# Exploring a minibinder's interface with a putative nickel-responsive regulator

The target is a putative nickel-responsive regulator from Pseudomonadota, and the sequence used here may represent one domain of it. The site comprises the edge and largely hydrophobic face of a β-sheet, a neighbouring helix and a loop near the C-terminus.

Target sequence: MSQPAYKPNHLVSRISVSLSQELLADLDDMVECRGFDSRSQAISDMINQQLVEHKRQLGDEVMAGTITVFYDHSVPGLQKKLSDLQFKHIDEVISSLHVHLAEHKMMEVILVQGPARRLQAIANEIITLRGVITGRLQLMAAVMPPLYSLT

Starting minibinder, 65 residues: MELDSVRVLSDSDGEIRVEITVYDRERRRRYSATATIYKANPYSIDSIIGILAMYFMPIVREYLN

Modelled complex:
Amino acid sequence: MSQPAYKPNHLVSRISVSLSQELLADLDDMVECRGFDSRSQAISDMINQQLVEHKRQLGDEVMAGTITVFYDHSVPGLQKKLSDLQFKHIDEVISSLHVHLAEHKMMEVILVQGPARRLQAIANEIITLRGVITGRLQLMAAVMPPLYSLT
Amino acid sequence: MELDSVRVLSDSDGEIRVEITVYDRERRRRYSATATIYKANPYSIDSIIGILAMYFMPIVREYLN
């Protein structure tokens, strides 16, 4: 391949970033090791790869998954907010398992199905509620025929 | 995991709440958890219970005594 495909036209933007000394040294080692022509080429390639992965994860393909939430159920109104959010998203929320933990803690495993973008948005809405300790969306291959209705 | 029993706790206008009990053959123990199943979804309640018992109770059992 003789053509530098990365030679820009006039629609290139410039940015400045601050990196730790150790990270920059590691980047420079990678640039040399992998044969990139410049830091800019290497960074652009890494950004493109991450954007491809990001777009794939945000795709409209229907997926199943779980939202696992650990929360303090003594926080006033939190359980009602969680229930209301699940009803608000009734097209994607199928069911939840409720596990009482020690003291005031709860674990819920919320079964969801829908476009991955929608599931990620729902999980973010739940995880940011006051009183939620931690939460995670785990997308999965369908364990049975898609739960999402075809009718 | 095997589904051992299902006990209906409540049956209201938009949801059914159940207690699901499974038998863990490897540990020779029963585990129970409460589930809410929303009636608006197009799948049968029995199918959802089966999914919960088969695939999600093994995850949850690490938090049950």

All structures here are computed rather than measured, as is every verdict on whether binding strengthens, weakens or holds.

In the starting model, T34, T36 and Y38 on the binder's third strand form backbone hydrogen bonds with target H98, S96 and I94, respectively, while the binder's helix lies across the sheet face. Each mutant carries a substitution in the binder and is compared with the incumbent, the best design so far, from which it is made. The starting design is the first incumbent.

## 1. L52K

L52, in the binder's helix, rests against target L97. As long as L52K is included, the binder is predicted to fall far short of the incumbent. No reliable bound arrangement emerges, plausibly because burying lysine's charge against a hydrophobic surface means stripping away its water with little in return.

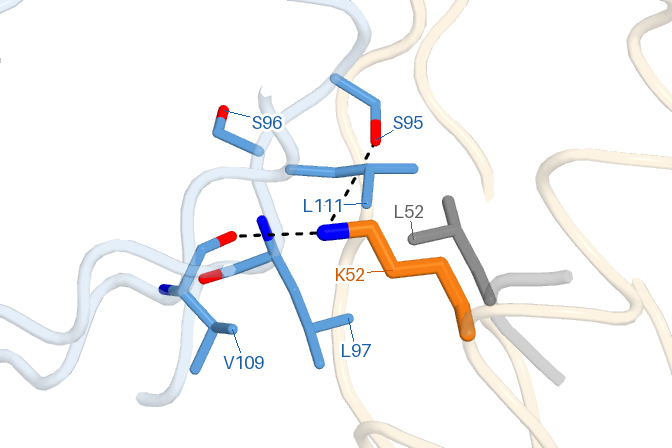
L52K near target S95, L97, V109 and L111, with the old side chain in gray, the new one in orange and target residues in blue. Here and below, any dashes link polar atoms that lie close in one sampled model; the text follows the consensus of the predictions, so the two can differ.

## 2. A35Y

A35, on the binder's third strand, only grazes target S96, L97 and H98. Against the target, the A35Y mutant is predicted to perform far worse than the incumbent. Its placement is uncertain, but a large ring probably crowds the paired strands. Light contact need not mean spare room.

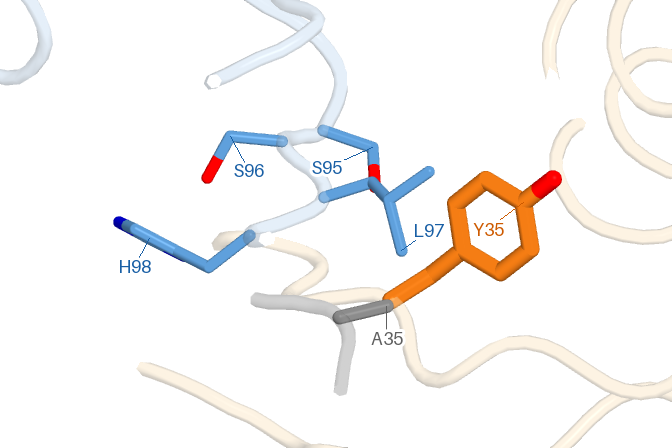
A35Y beside target S95, S96, L97 and H98.

## 3. A33Y

Binder A33 lies on the same face of that strand and brushes target L97 and H98. Predicted binding is impaired in the A33Y mutant. The tyrosine reaches target V99 and binder A35 settles against target L97, but binder Y63 loses target L101. Accommodating the ring may displace the end of the helix.

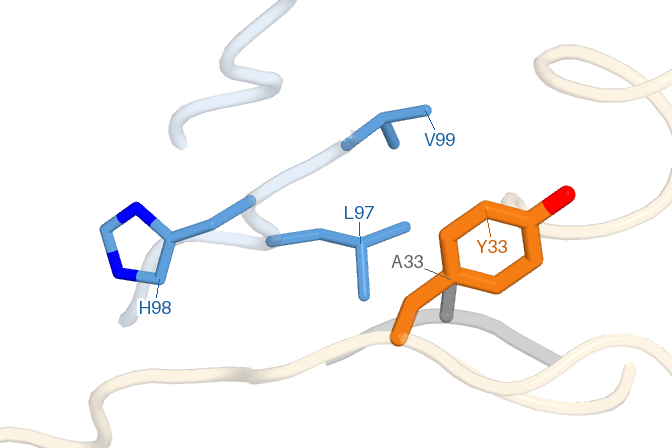
A33Y with target L97, H98 and V99.

## 4. A40L

A40 sits in a binder loop against I90 of the target helix. With A40L included, the binder is expected to track the incumbent closely, and the substitution is not kept. Leucine still meets only I90. Binder A33, A35 and M57 gain contact with target L97 while binder L52 loses it, and binder E15 leaves target F87. These shifts may cancel out.

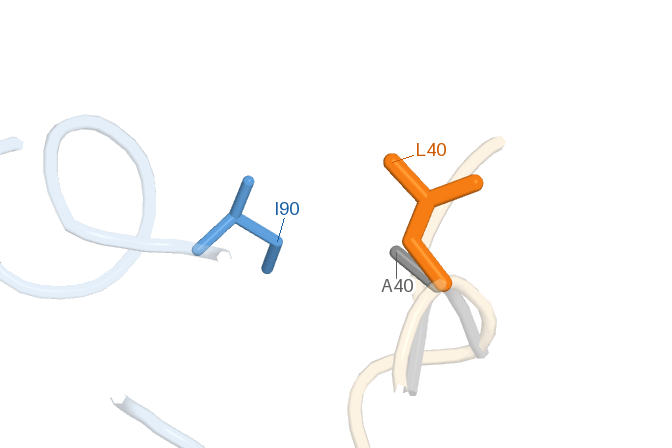
A40L next to target I90.

## 5. A35G

A35G removes the binder methyl group that lies close to target S96, L97 and H98. Against the target, this mutant performs far worse than the incumbent in the prediction. Glycine still skims S96 and L97, but binder L52 loses its packing on L97. Glycine's flexibility may weaken the strand, and the missing methyl may leave a gap.

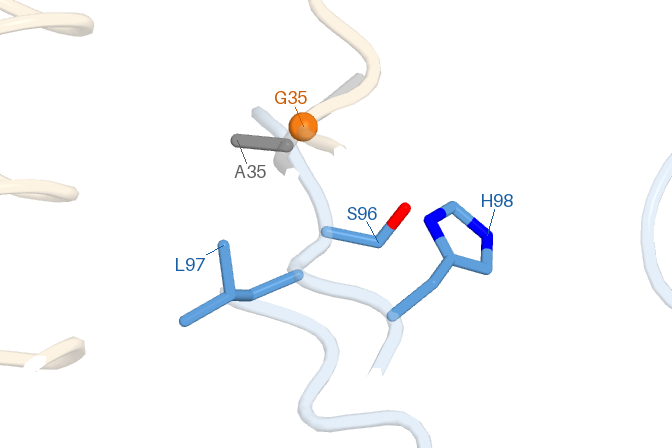
A35G alongside target S96, L97 and H98.

## 6. L52D

L52D puts a short, acidic side chain where the binder's helix touches target L97. Predicted binding is severely impaired, and the complex cannot be modelled with confidence. As with lysine, burying a charge is a likely cost, and aspartate is also a poor helix former.

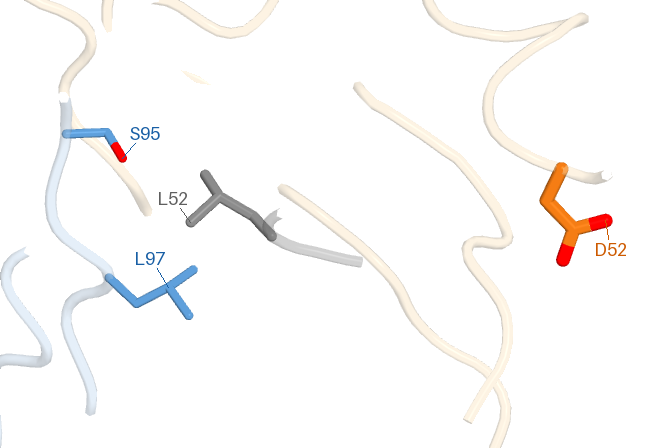
L52D laid onto the incumbent's pose, with target S95 and L97.

## 7. A33V

A33V modestly enlarges the binder strand residue that lightly touches target L97 and H98. As long as it is included, the binder is predicted to stay level with the incumbent, which is retained. Valine packs against target L97, and binder V60 picks up target M107. A small, strand-friendly side chain seems to fit better than tyrosine, though the added contacts bring no clear benefit.

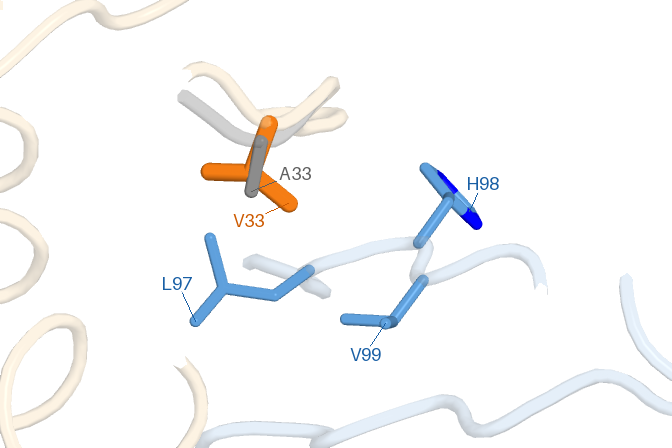
A33V near target L97, H98 and V99.

## 8. Y43P

Y43, in a binder loop, hydrogen-bonds to target Q113 and leans on target L147 and Y148. Against the target, the Y43P mutant is predicted to fare far worse than the incumbent. It has no dependable docked position. Either the lost contacts or proline's restriction of the loop backbone could be responsible, and this mutant alone cannot separate the two.

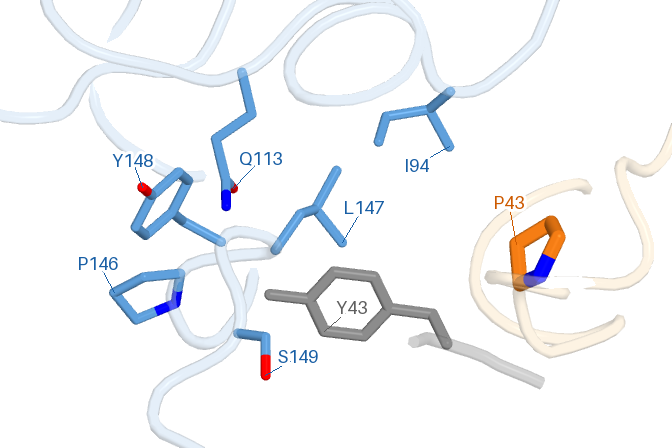
Y43P overlaid on the incumbent's pose, with target I94, Q113, L147 and Y148.

## 9. L52G

L52G removes the binder helix side chain that covers target L97. Computed binding is greatly impaired, with no convincing model of the complex. Since glycine is neutral, charge cannot explain every result here. All three replacements give up leucine's hydrophobic packing, the likely common cause, and glycine may also loosen the helix.

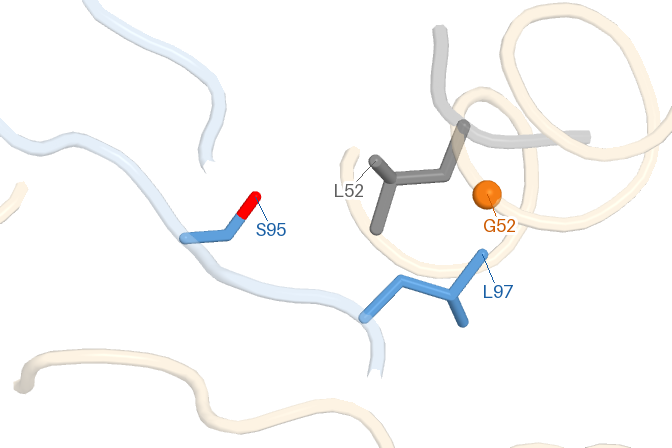
L52G opposite target S95 and L97.

## 10. A35H

A35H places a polar ring on the binder strand, where alanine skims target S96, L97 and H98. With this substitution, the binder is expected to trail the incumbent by a wide margin. Its contacts cannot be assigned reliably. Histidine is smaller than tyrosine, but probably still too large for the space.

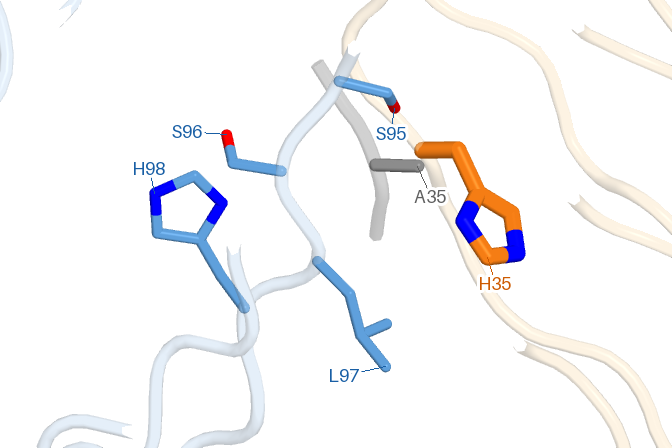
A35H with target S95, S96, L97 and H98.

## 11. A35F

A35F gives the same binder position, beside target S96 to H98, a wholly nonpolar ring. Against the target, the mutant is predicted to perform far worse than the incumbent, again without a trustworthy bound structure. This points to bulk, more than polarity, as the trouble with rings here.

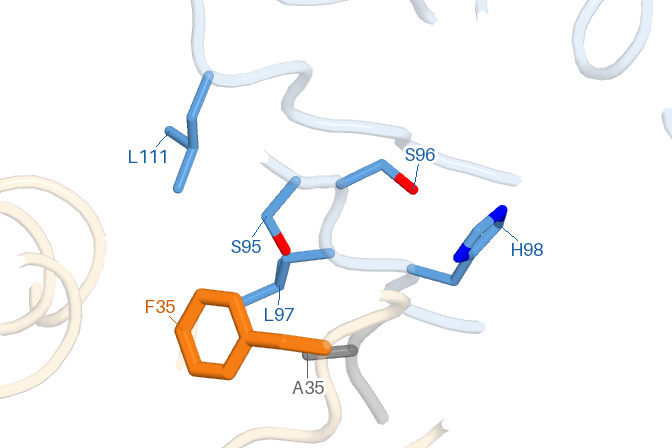
A35F among target S95, S96, L97, H98 and L111.

## 12. T34L

Binder T34, on the third strand, both packs against target H98 and pairs with its backbone. Predicted binding is essentially unchanged by T34L, so the incumbent stays. Leucine preserves both interactions, and binder V60 gains target M107. The tolerance probably reflects a backbone hydrogen bond that either residue can supply.

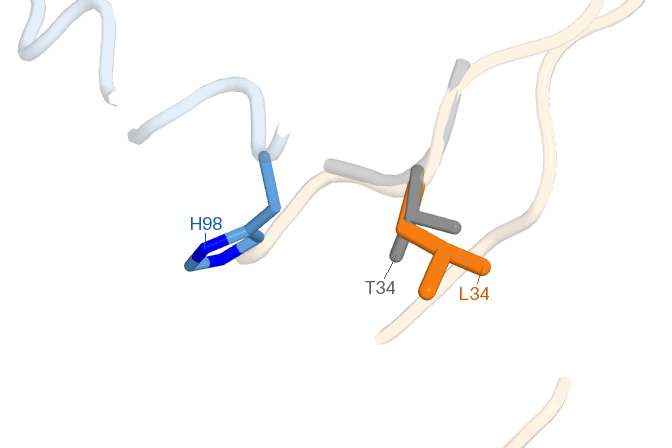
T34L beside target H98.

## 13. A35E

A35E introduces a flexible, acidic side chain where the binder's alanine grazes target S96, L97 and H98. As long as it is present, the binder is predicted to underperform the incumbent badly. No well-defined complex results. Glutamate would bring both extra volume and charge next to target L97, and the series as a whole suggests a space suited to a methyl group.

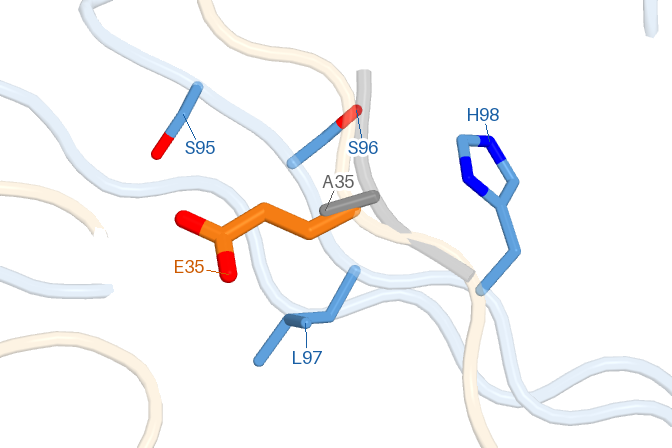
A35E near target S95, S96, L97 and H98.

## 14. F56L

F56, in the binder's helix, lies against target T66, L111 and M140. Against the target, the F56L mutant is predicted to perform better than the incumbent, and it becomes the new incumbent.

Leucine keeps target T66 and L111, gives up M140, and adds L97 and V109. Elsewhere, binder L52 gains target S95, binder Y55 gains target M144 and binder M57 gains target L97, while binder E15 loses target F87. The smaller, still hydrophobic side chain may let the helix sit more snugly on the sheet.

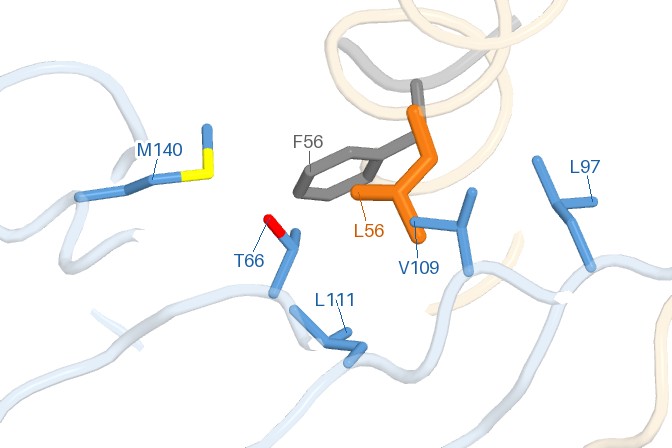
F56L with target T66, L97, V109, L111 and M140.

## 15. Y43A

With F56L carried forward, binder loop residue Y43 touches target I94, L147 and Y148 and hydrogen-bonds to Q113. Modelled binding is about the same for Y43A, which is not adopted. Alanine retains only the L147 contact, so the ring and its hydrogen bond appear dispensable. Proline's effect therefore more likely comes from the backbone, although that mutant lacks F56L.

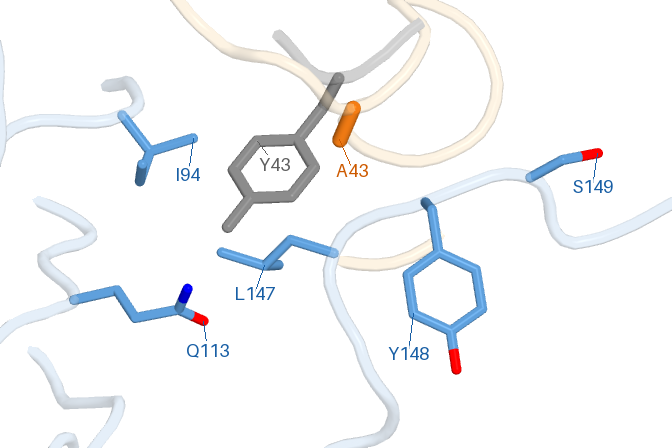
A view of Y43A with target I94, Q113, L147 and Y148.

## 16. Y43F

Y43F removes the binder hydroxyl that bonds to target Q113 and leaves the ring that meets target I94, L147 and Y148. With it included, the binder is expected to match the incumbent closely, and tyrosine stays. Phenylalanine rests on Q113 and L147, while binder I51 gains target L111 and P145. Again, the hydrogen bond seems to contribute little.

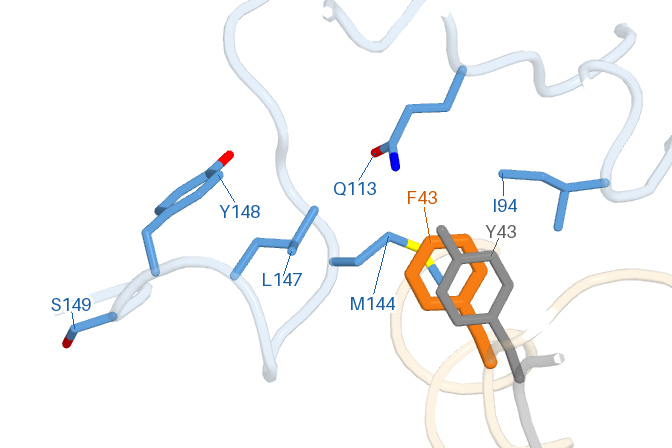
Y43F among target I94, Q113, M144, L147 and Y148.

## 17. Y38M

Y38, on the binder's third strand, hydrogen-bonds to target Q86, contacts Q86, F87, I90, V93 and S95, and pairs with the backbone of I94. Against the target, the Y38M mutant is predicted to perform on par with the incumbent, and it is not carried forward.

Methionine loses the Q86 hydrogen bond and the S95 contact, but keeps the rest and adds packing on I94. Binder E15 regains target F87, while binder Y43 and I51 lose target I94 and L147, respectively. A long nonpolar side chain apparently fills this pocket well enough.

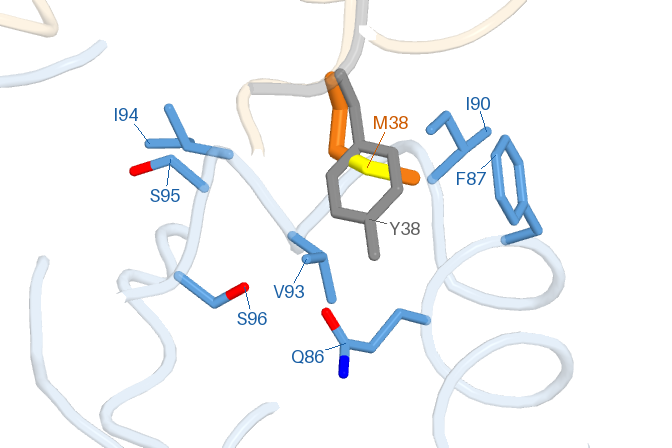
Y38M with target Q86, F87, I90, V93, I94 and S95.

## 18. Y38Q

Y38Q puts an amide where the binder's tyrosine lies between target Q86, F87 and I90 on one side and V93 and S95 on the other. Predicted binding is impaired. Glutamine keeps the backbone bond to target I94 but packs only against I90 and I94. Since it is close to methionine in length, the contrast suggests that this pocket favors hydrophobic filling.

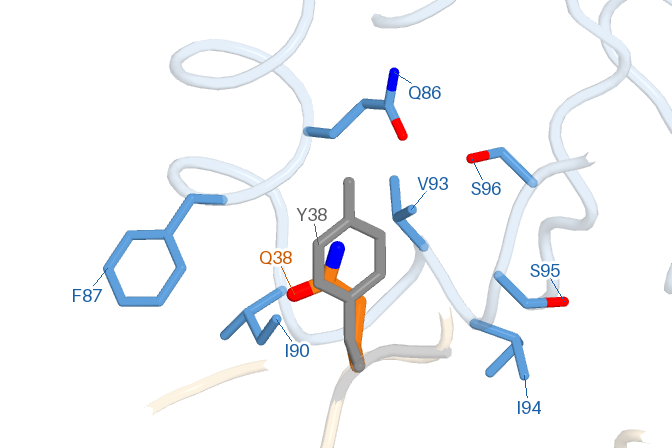
Y38Q beside target Q86, F87, I90, V93, I94 and S95.

## 19. N41H

N41, in a binder loop, makes only glancing contact with target I94. As long as N41H is included, the binder is predicted to outbind the incumbent, and this mutant takes its place. Histidine hydrogen-bonds to the backbone of target I90 and V93 and packs against D91 and I94. Its ring plausibly suits the end of the target helix, offering polar atoms to exposed backbone groups and a flat surface to nearby side chains.

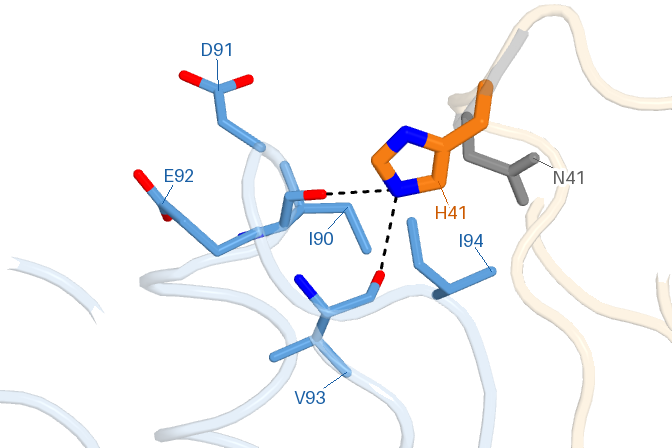
N41H with target I90, D91, E92, V93 and I94.

## The resulting design and what the target wants

The best design carries F56L and N41H. It is predicted to bind far better than the starting design, and its interface is modelled with confidence.

Final sequence: MELDSVRVLSDSDGEIRVEITVYDRERRRRYSATATIYKAHPYSIDSIIGILAMYLMPIVREYLN

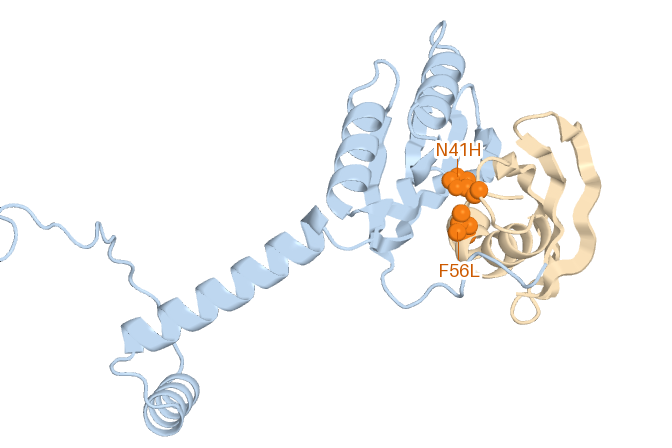
The whole final complex, with the target in pale blue, the binder in pale orange and the side chains introduced by F56L and N41H as orange spheres.

The predictions favor a binder that pairs a strand with the target's sheet edge, using positions 34, 36 and 38 to meet target H98, S96 and I94. Binder position 35 is best left as alanine, since glycine, glutamate and every ring tried are very costly. Position 33 accepts alanine or valine more readily than tyrosine, and position 34 takes threonine or leucine. Position 38 favors a sizeable hydrophobic side chain, tyrosine or methionine rather than glutamine, against target F87, I90 and V93.

Across the sheet face, the predictions favor closely fitting nonpolar side chains on the binder's helix. Leucine at 52 covers target L97, and charge or glycine there should be avoided. At 56, leucine is preferred to phenylalanine against target T66, L97, V109 and L111. Binder M57, I59, V60 and Y63 extend this surface in the model, though their individual contributions are untested.

In the binder's loop, the predictions favor histidine at 41, within hydrogen-bonding reach of the target backbone at I90 and V93. Position 40 tolerates alanine or leucine, and position 43 can be tyrosine, phenylalanine or alanine, with proline the one to avoid.